# Fitting a nanobody to a surface of mixed charge

How does a binder hold on to helices and loops where acidic, basic and nonpolar side chains lie close together? Covering a nonpolar group frees water, but covering a charge is costly unless a partner replaces the water it loses. Our target, a carboxymuconolactone decarboxylase-like domain-containing protein, poses this problem to a nanobody.

Target sequence: MARRRGRCVCHNAIFDPSDSRRGDNMIPKRYRQMHADHPEYMRAYEDLGKAARESGPLNDREVALVKLAISLGAGLEGAAHSHCRKALEAGCTPDDLRHVAMLSAPTIGFPTMMRAKSWVEDVIDPKPE

Starting nanobody: EVQLVESGGGVVQPGGSLRLSCAASGFAISSGAAYWYRQAAGIERELIASIAVNGAPYYVDSVKGRFTISRDNSENTMYLQMNSLRAEDTGLYYCAKIEWLRYPDGSPPLDAVLVWGQGTLVTVSS

Modelled complex:
Amino acid sequence: MARRRGRCVCHNAIFDPSDSRRGDNMIPKRYRQMHADHPEYMRAYEDLGKAARESGPLNDREVALVKLAISLGAGLEGAAHSHCRKALEAGCTPDDLRHVAMLSAPTIGFPTMMRAKSWVEDVIDPKPE
Amino acid sequence: EVQLVESGGGVVQPGGSLRLSCAASGFAISSGAAYWYRQAAGIERELIASIAVNGAPYYVDSVKGRFTISRDNSENTMYLQMNSLRAEDTGLYYCAKIEWLRYPDGSPPLDAVLVWGQGTLVTVSS
Repeated sequence: MARRRGRCVCHNAIFDPSDSRRGDNMIPKRYRQMHADHPEYMRAYEDLGKAARESGPLNDREVALVKLAISLGAGLEGAAHSHCRKALEAGCTPDDLRHVAMLSAPTIGFPTMMRAKSWVEDVIDPKPE
Repeated sequence: EVQLVESGGGVVQPGGSLRLSCAASGFAISSGAAYWYRQAAGIERELIASIAVNGAPYYVDSVKGRFTISRDNSENTMYLQMNSLRAEDTGLYYCAKIEWLRYPDGSPPLDAVLVWGQGTLVTVSS
């Protein structure tokens, strides 16, 4: 198995261009399938996300970091990867993301923080194999 | 080959202004978030401003109101307009940008790296 960017792509989950007619951003295949199978459900879910974002004063950087923190604390690896990428797009730095992971230890414990840190590093710290 | 090149640094008196440029080649400046960092002697590099993919700016408190980050996609260049300069603004200024790594087999990117320029020196002295 060839390693890329210093780590194994362990899921064998390669983005399948035949499932996306537009070559859009890395929208997960399961997320696209949910839209195809349950369009009204997904519309309501996305409307909830918009309402949540608009319910208070946090700016886009702050929102992105909070969503990353929630994903790390809830132990949601895929969401953590996605929110790292969204945070970077919103102008957060790789060091901001590292800091979010480090802040988690007093709340979720050191071993769980190390897992969280590894998920952040999956995105921002590619390593040769 | 991807590259960022800063320019516009120099010597200026307190209260003066400079405009820094960060010219990108080999990629679009708008394809990821971009940043200005500065490094004073004996101190680690610090973020001072960023511009998101959608163009939204962010500034650290020490430069807010004095510095303006902007991007001109047709020139493939990011700028930092620095006004009301102070002695503590002296340092080496770097631009940086997120670049999404592509796998050799053409797969979608999974990872981000920072691409760095080589820096341009700003000296604020009376």

All structures and binding effects here are computed, not measured, and may be mistaken. Residues are numbered sequentially along each chain, without an antibody scheme. Each step mutates the best design so far, the parent sequence, and is compared with it.

## 1. Y58→Q

How does Y58→Q stack up against the parent sequence? Far behind it in predicted binding.

In the binder's CDR2, Y58 rests against target R61; with glutamine, the nanobody has no reliably modelled position. An aromatic ring offers arginine a broad face, which a small amide probably cannot replace. Y58 stays.

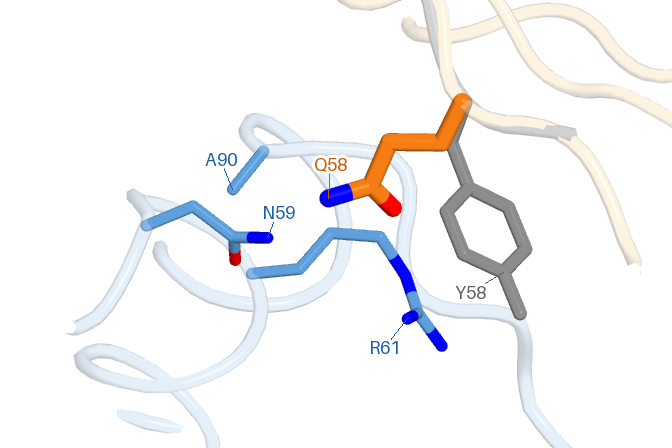
Y58→Q laid onto the parent's pose, with the old side chain gray, the new one orange, and target N59, R61 and A90 blue. Throughout, dashed lines are the polar contacts of just the one model drawn; the text follows the consensus of the predictions, so the two can differ.

## 2. L101→R + S107→R

Is L101→R + S107→R better, worse or the same for binding? Better, by prediction, and it becomes the parent sequence.

Both positions lie in CDR3. Residue 101 gives up its packing and backbone hydrogen bond with target R5, keeps target P126 and gains C8. Residue 107 goes from grazing target R4 to grazing N25 and K127. The nanobody shifts: its A33 and S50 settle against target E89 and G91, while its P108 and P109 leave target M26. This reseating may explain the gain, but neither mutation can claim it alone.

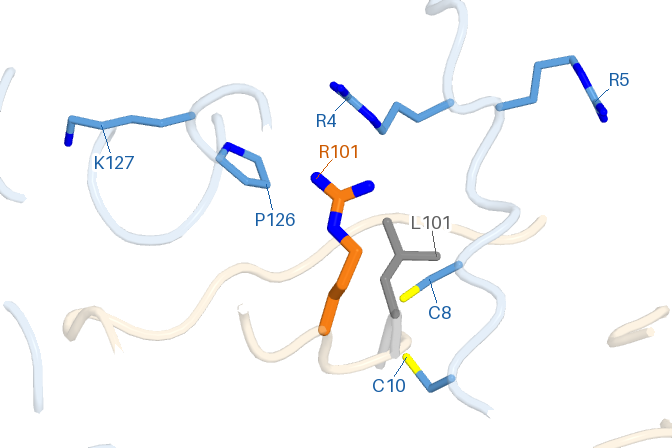
L101→R with target R5, C8 and P126.

## 3. V115→A

Does V115→A enhance binding? No, it sharply reduces predicted binding, so valine stays.

Binder V115 has no lasting contact with the target, yet alanine leaves the complex without a dependable arrangement. The contacts do not explain this; perhaps valine supports CDR3 from within.

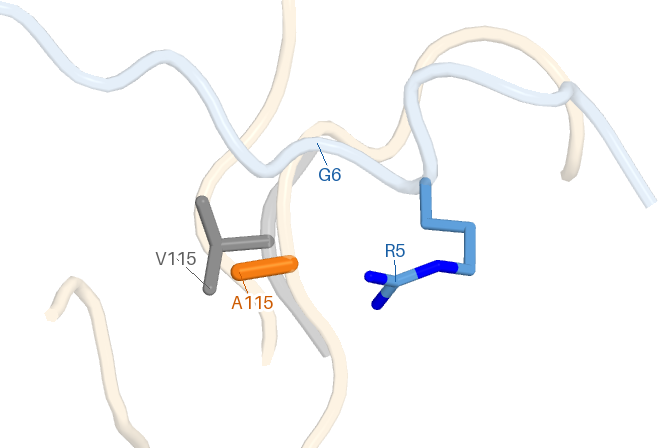
V115→A laid onto the parent's pose, with target R5 and G6.

## 4. R102→D

Gain, loss or no change from R102→D? A large predicted loss, and the mutation is dropped.

R102 in CDR3 lies against target F15, whereas the aspartate variant finds no convincing placement. Aspartate both shortens the side chain and reverses its charge, and either could be responsible.

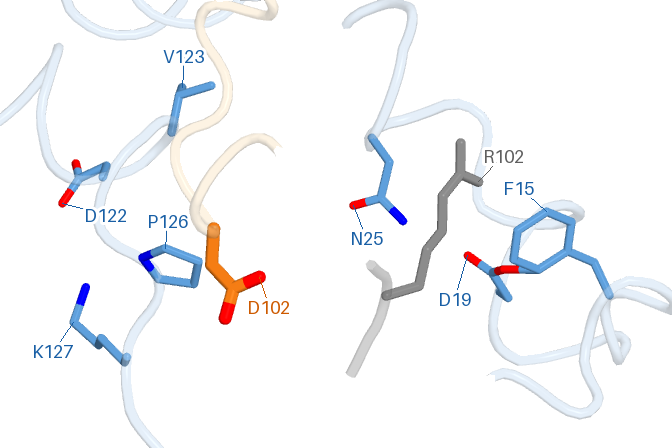
R102→D laid onto the parent's pose, with target F15, D19 and D122.

## 5. Y103→L + L110→D

Does Y103→L + L110→D strengthen or weaken the complex? It is predicted to strengthen it, and both mutations carry forward.

In CDR3, L110 only brushes target R85, D122 and V123, but D110 forms a salt bridge with R85. Binder L103 packs against target K127, which the tyrosine merely skims. As the pose adjusts, binder D111 pairs with K127 and binder A33 leaves target E89. Matching acids to these basic residues plausibly helps, though the two mutations' shares cannot be separated.

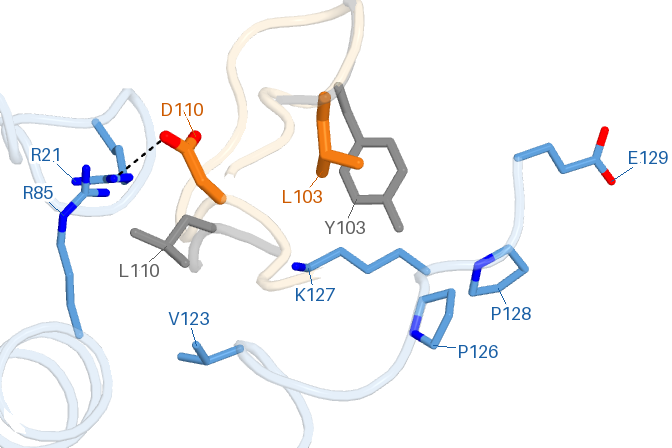
Y103→L + L110→D with target R85, V123 and K127.

## 6. D111→P + L114→E

Where does D111→P + L114→E stand against the parent sequence? Behind it in computed binding, so neither is kept.

Proline at CDR3 position 111 touches target P126 but forfeits aspartate's salt bridge to target K127 and hydrogen bond to its backbone. Binder E114 meets target P94, as leucine does. The pose moves, parting binder W100 from target V123 and binder L103 from K127. A stiffened loop or a charge beside nonpolar P94 could be the cost.

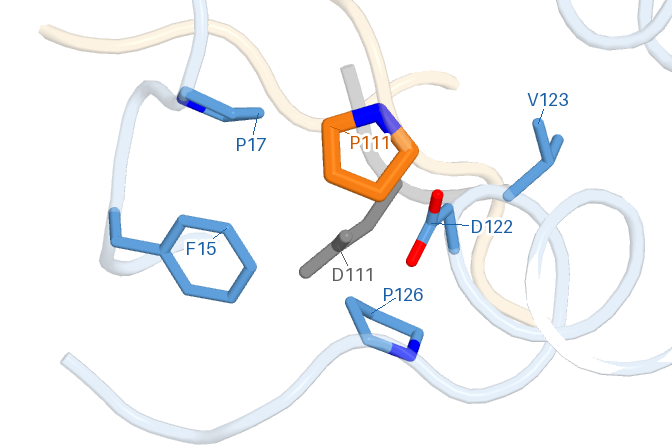
D111→P with target V123 and P126, the old binder laid onto the new pose.

## 7. A33→V + D111→W

Would you call A33→V + D111→W better, worse or the same? About the same in predicted binding, and the parent sequence stands.

V33 in CDR1 turns glancing contacts with target L88 and G91 into packing. Binder W111 trades aspartate's polar bonds for packing against target V123 and K127. Meanwhile binder I98 and L114 both lose target P94, so gains and losses may cancel.

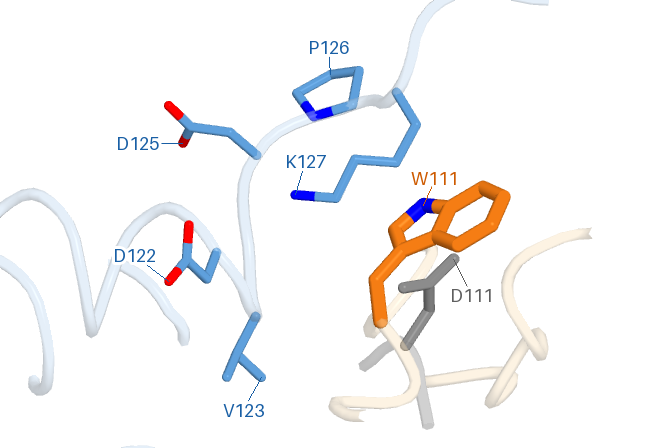
D111→W with target V123, P126 and K127.

## 8. P108→R + P109→Y

Does P108→R + P109→Y improve binding? No, predicted binding falls steeply, and both CDR3 prolines stay.

Binder P108 rests on target R21, while R108 finds no regular partner. Binder P109 covers target H81, D122 and V123; tyrosine covers H81 and R85. In the shifted complex, the binder's D110 backbone bonds to target R85, but its W100 loses target V123, and its L103 packing and D111 salt bridge with target K127 disappear. Proline restricts the backbone, so this pair may hold the loop in shape.

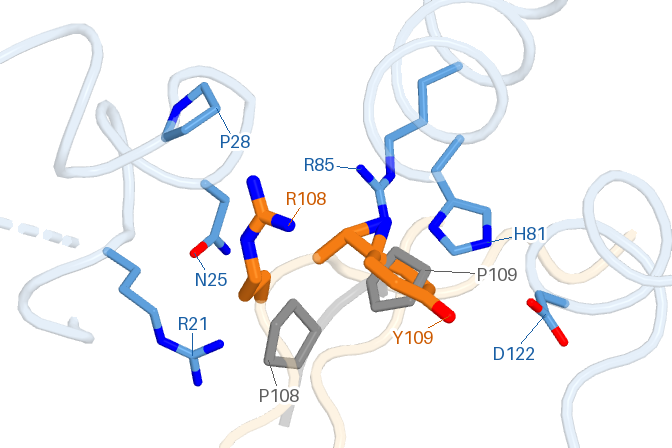
P108→R + P109→Y with target R21, H81 and R85, the old binder laid onto the new pose.

## 9. P108→R + L114→Q

Is P108→R + L114→Q a gain, a loss or no change? A large computed loss, leaving the parent sequence in place.

Binder residue 108 again loses target R21, while binder Q114 retains target P94. Binder P109 slides from target H81 to M26 and R85, and binder W100 and L103 lose the same contacts as in step 8. The shared mutation casts suspicion on P108→R, without isolating it.

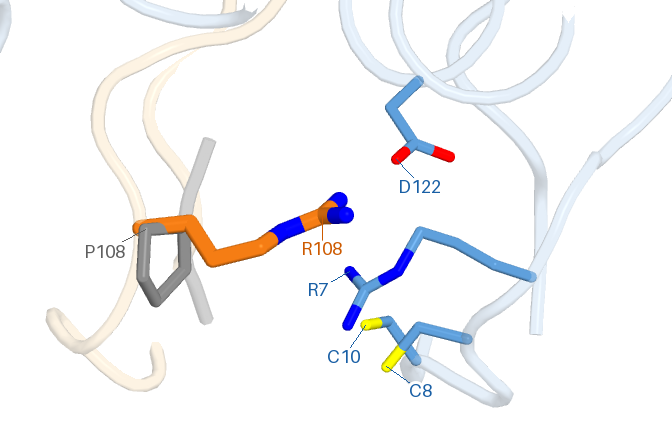
P108→R with target R7, C8 and D122, the old binder laid onto the new pose.

## 10. W100→Y + L103→Y

Does W100→Y + L103→Y tighten or loosen the complex? It greatly weakens the modelled complex and is set aside.

W100 in CDR3 spans target R85, L88 and V123, but tyrosine reaches only R85. Binder Y103 scarcely meets target K127, and the pose changes, lifting binder P109 off target H81, D122 and V123. Tryptophan's double ring may be needed to span this patch, although position 103 could contribute.

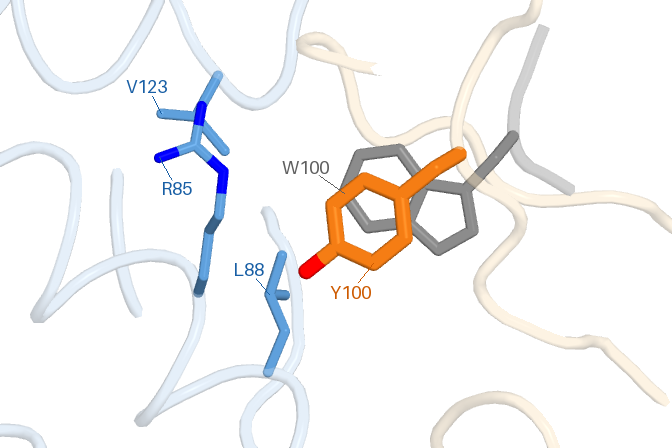
W100→Y with target R85, L88 and V123.

## 11. Y35→F + P108→L

How does Y35→F + P108→L compare with the parent sequence? It trails far behind in predicted binding and goes no further.

Y35 in CDR1 lies against target C92 and T93 and hydrogen-bonds to the C92 backbone. Phenylalanine lacks its hydroxyl, and leucine replaces the binder proline that meets target R21. No trustworthy pose emerges, and either change might be the cause.

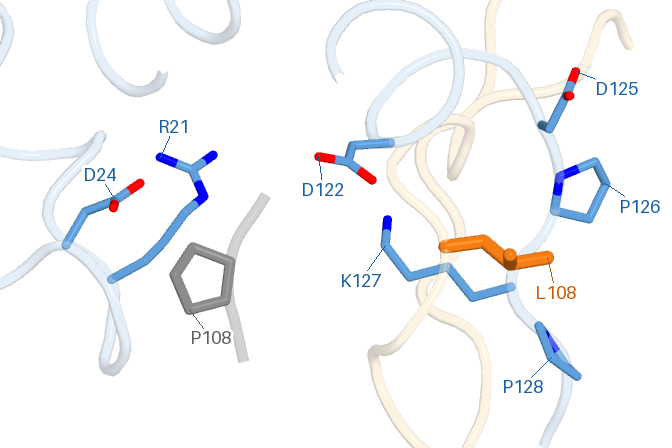
P108→L laid onto the parent's pose, with target R21 and D122.

## 12. P108→R + D110→L

Is binding better, worse or the same with P108→R + D110→L? Worse, as predicted, so the parent sequence holds.

Binder R108 now forms a salt bridge with target D122. Binder L110 gives up the bridge to target R85 for a backbone hydrogen bond to it and contact with target M26. With the pose displaced, binder S50, W100 and L103 lose packing against target G91, V123 and K127, respectively. The new charge pair apparently cannot repay these losses.

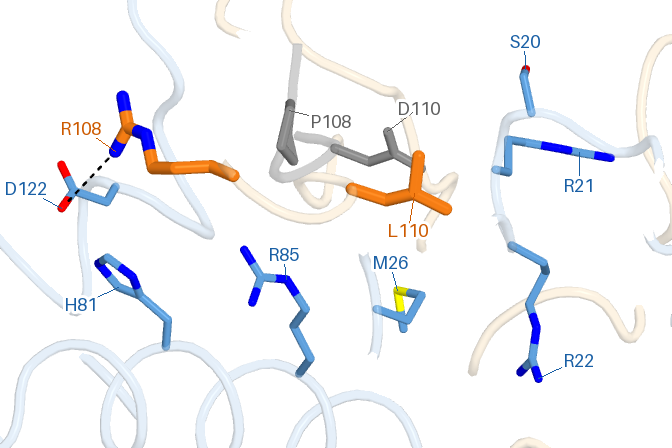
P108→R + D110→L with target M26, R85 and D122.

## 13. D111→Y

Does D111→Y enhance binding? Yes, it enhances predicted binding and joins the parent sequence.

Tyrosine surrenders aspartate's bonds to target K127 and lies against target V123 and P126. The nanobody shifts, and its L103 also leaves K127. Covering these nonpolar residues seems worth more than the salt bridge, perhaps because water competes for the charges. Tryptophan brings no net gain in step 7, but it sits differently and comes with another mutation.

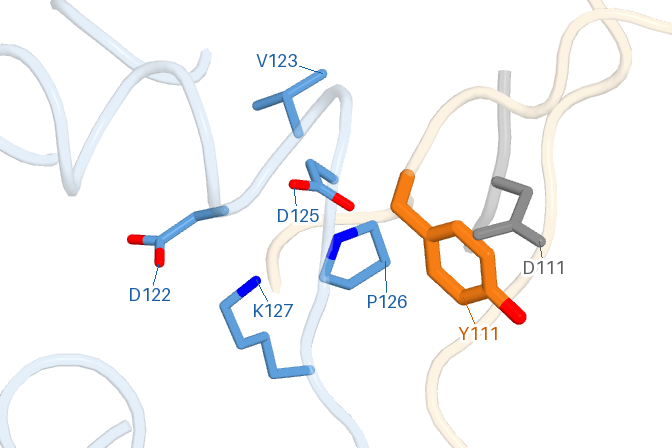
D111→Y with target V123, P126 and K127.

## 14. Y111→I

Gain, loss or no change from Y111→I? Essentially no predicted change, and tyrosine stays.

In an altered pose, binder I111 keeps target P126 but not V123. An aromatic ring therefore appears dispensable here, and a branched nonpolar side chain may serve as well.

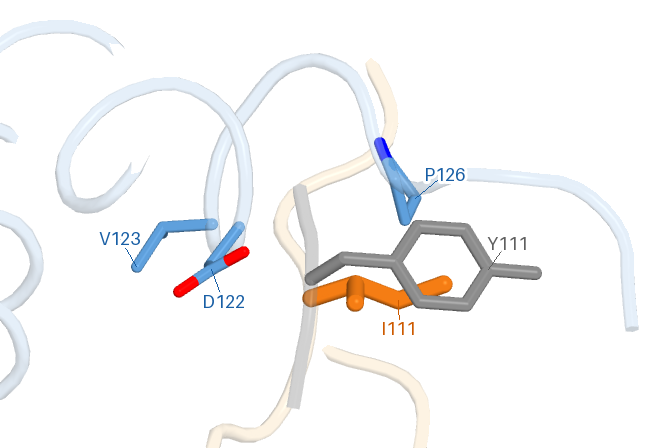
Y111→I with target D122, V123 and P126.

## 15. W100→Y + D105→Q

Does W100→Y + D105→Q strengthen or weaken the complex? It weakens the computed complex severely, and neither mutation is retained.

Binder Y100 again holds target R85 while losing L88 and V123. Q105 in CDR3 just grazes target E129, where aspartate has no stable contact. Binder I98 picks up target L88, but binder P109 loses target V123 and the bridge from binder D110 to target R85 breaks. Together with step 10, this suggests that the smaller ring is the problem.

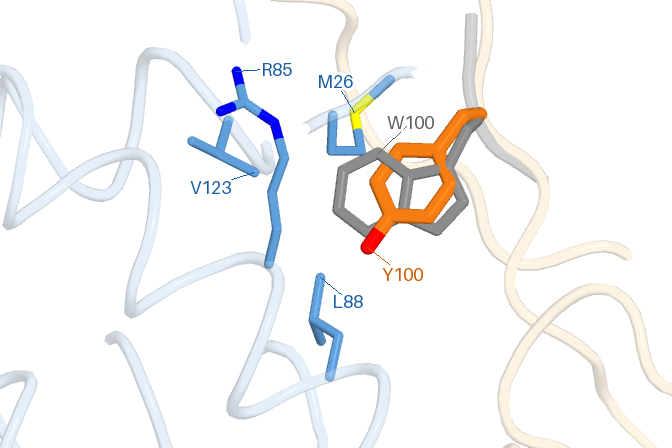
W100→Y with target M26, R85, L88 and V123.

## 16. Y35→T + W100→E

How does Y35→T + W100→E stack up against the parent sequence? Far behind in predicted binding, so it is discarded.

The variant has no credible placement on the target. Threonine is probably too short to reach the target's C92 backbone and T93 as tyrosine does. Glutamate brings a charge where tryptophan covers target L88 and V123. Either could account for the result.

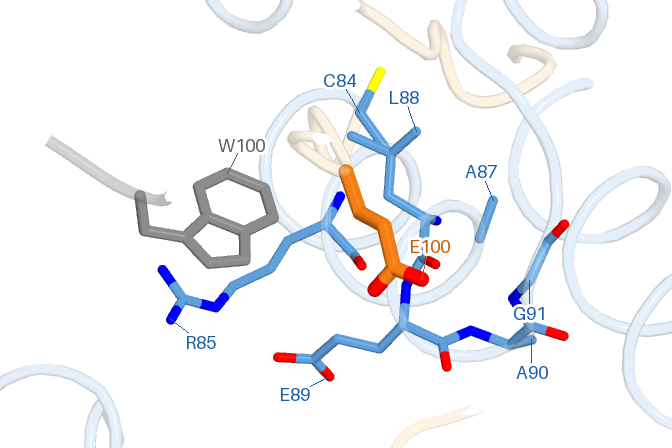
W100→E laid onto the parent's pose, with target R85, L88 and E89.

## What does this target want from a binder?

The best design comes from step 13. It carries L101→R + Y103→L + S107→R + L110→D + D111→Y, all in CDR3, and is predicted to bind far better than the start.

Final sequence: EVQLVESGGGVVQPGGSLRLSCAASGFAISSGAAYWYRQAAGIERELIASIAVNGAPYYVDSVKGRFTISRDNSENTMYLQMNSLRAEDTGLYYCAKIEWRRLPDGRPPDYAVLVWGQGTLVTVSS

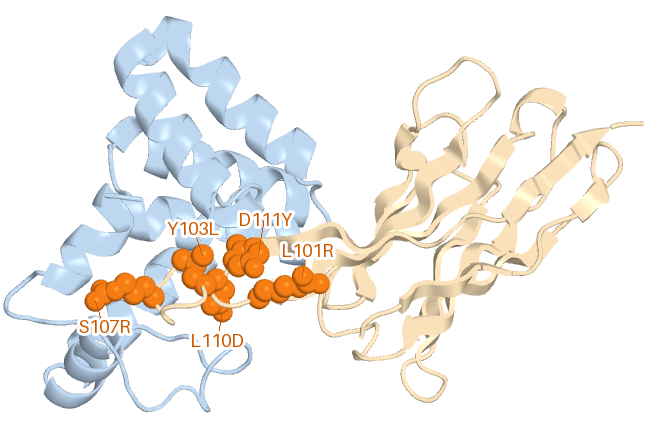
The final complex, with the target pale blue, the binder pale orange, and side chains that differ from the start as orange spheres.

The predictions favor a binder that grips the target's backbone: binder Y35, S50, V53 and A112 hydrogen-bond to it at C92, G91, E89 and V123, respectively, the last two through their own backbones. They also favor tyrosine at binder position 58, against target R61.

In CDR3, they favor tryptophan at 100 across target R85, L88 and V123, aspartate at 110 paired with R85, and tyrosine or isoleucine at 111 against target P126. Prolines at 108 and 109 appear to support this arrangement, though the evidence at 100 and 108–110 comes from paired mutations.

The predictions disfavor shrinking binder W100 or V115, placing aspartate at 102, and replacing Y35 or those prolines. They also caution against judging a mutation by its own contacts alone, since a new salt bridge can come with lost packing elsewhere.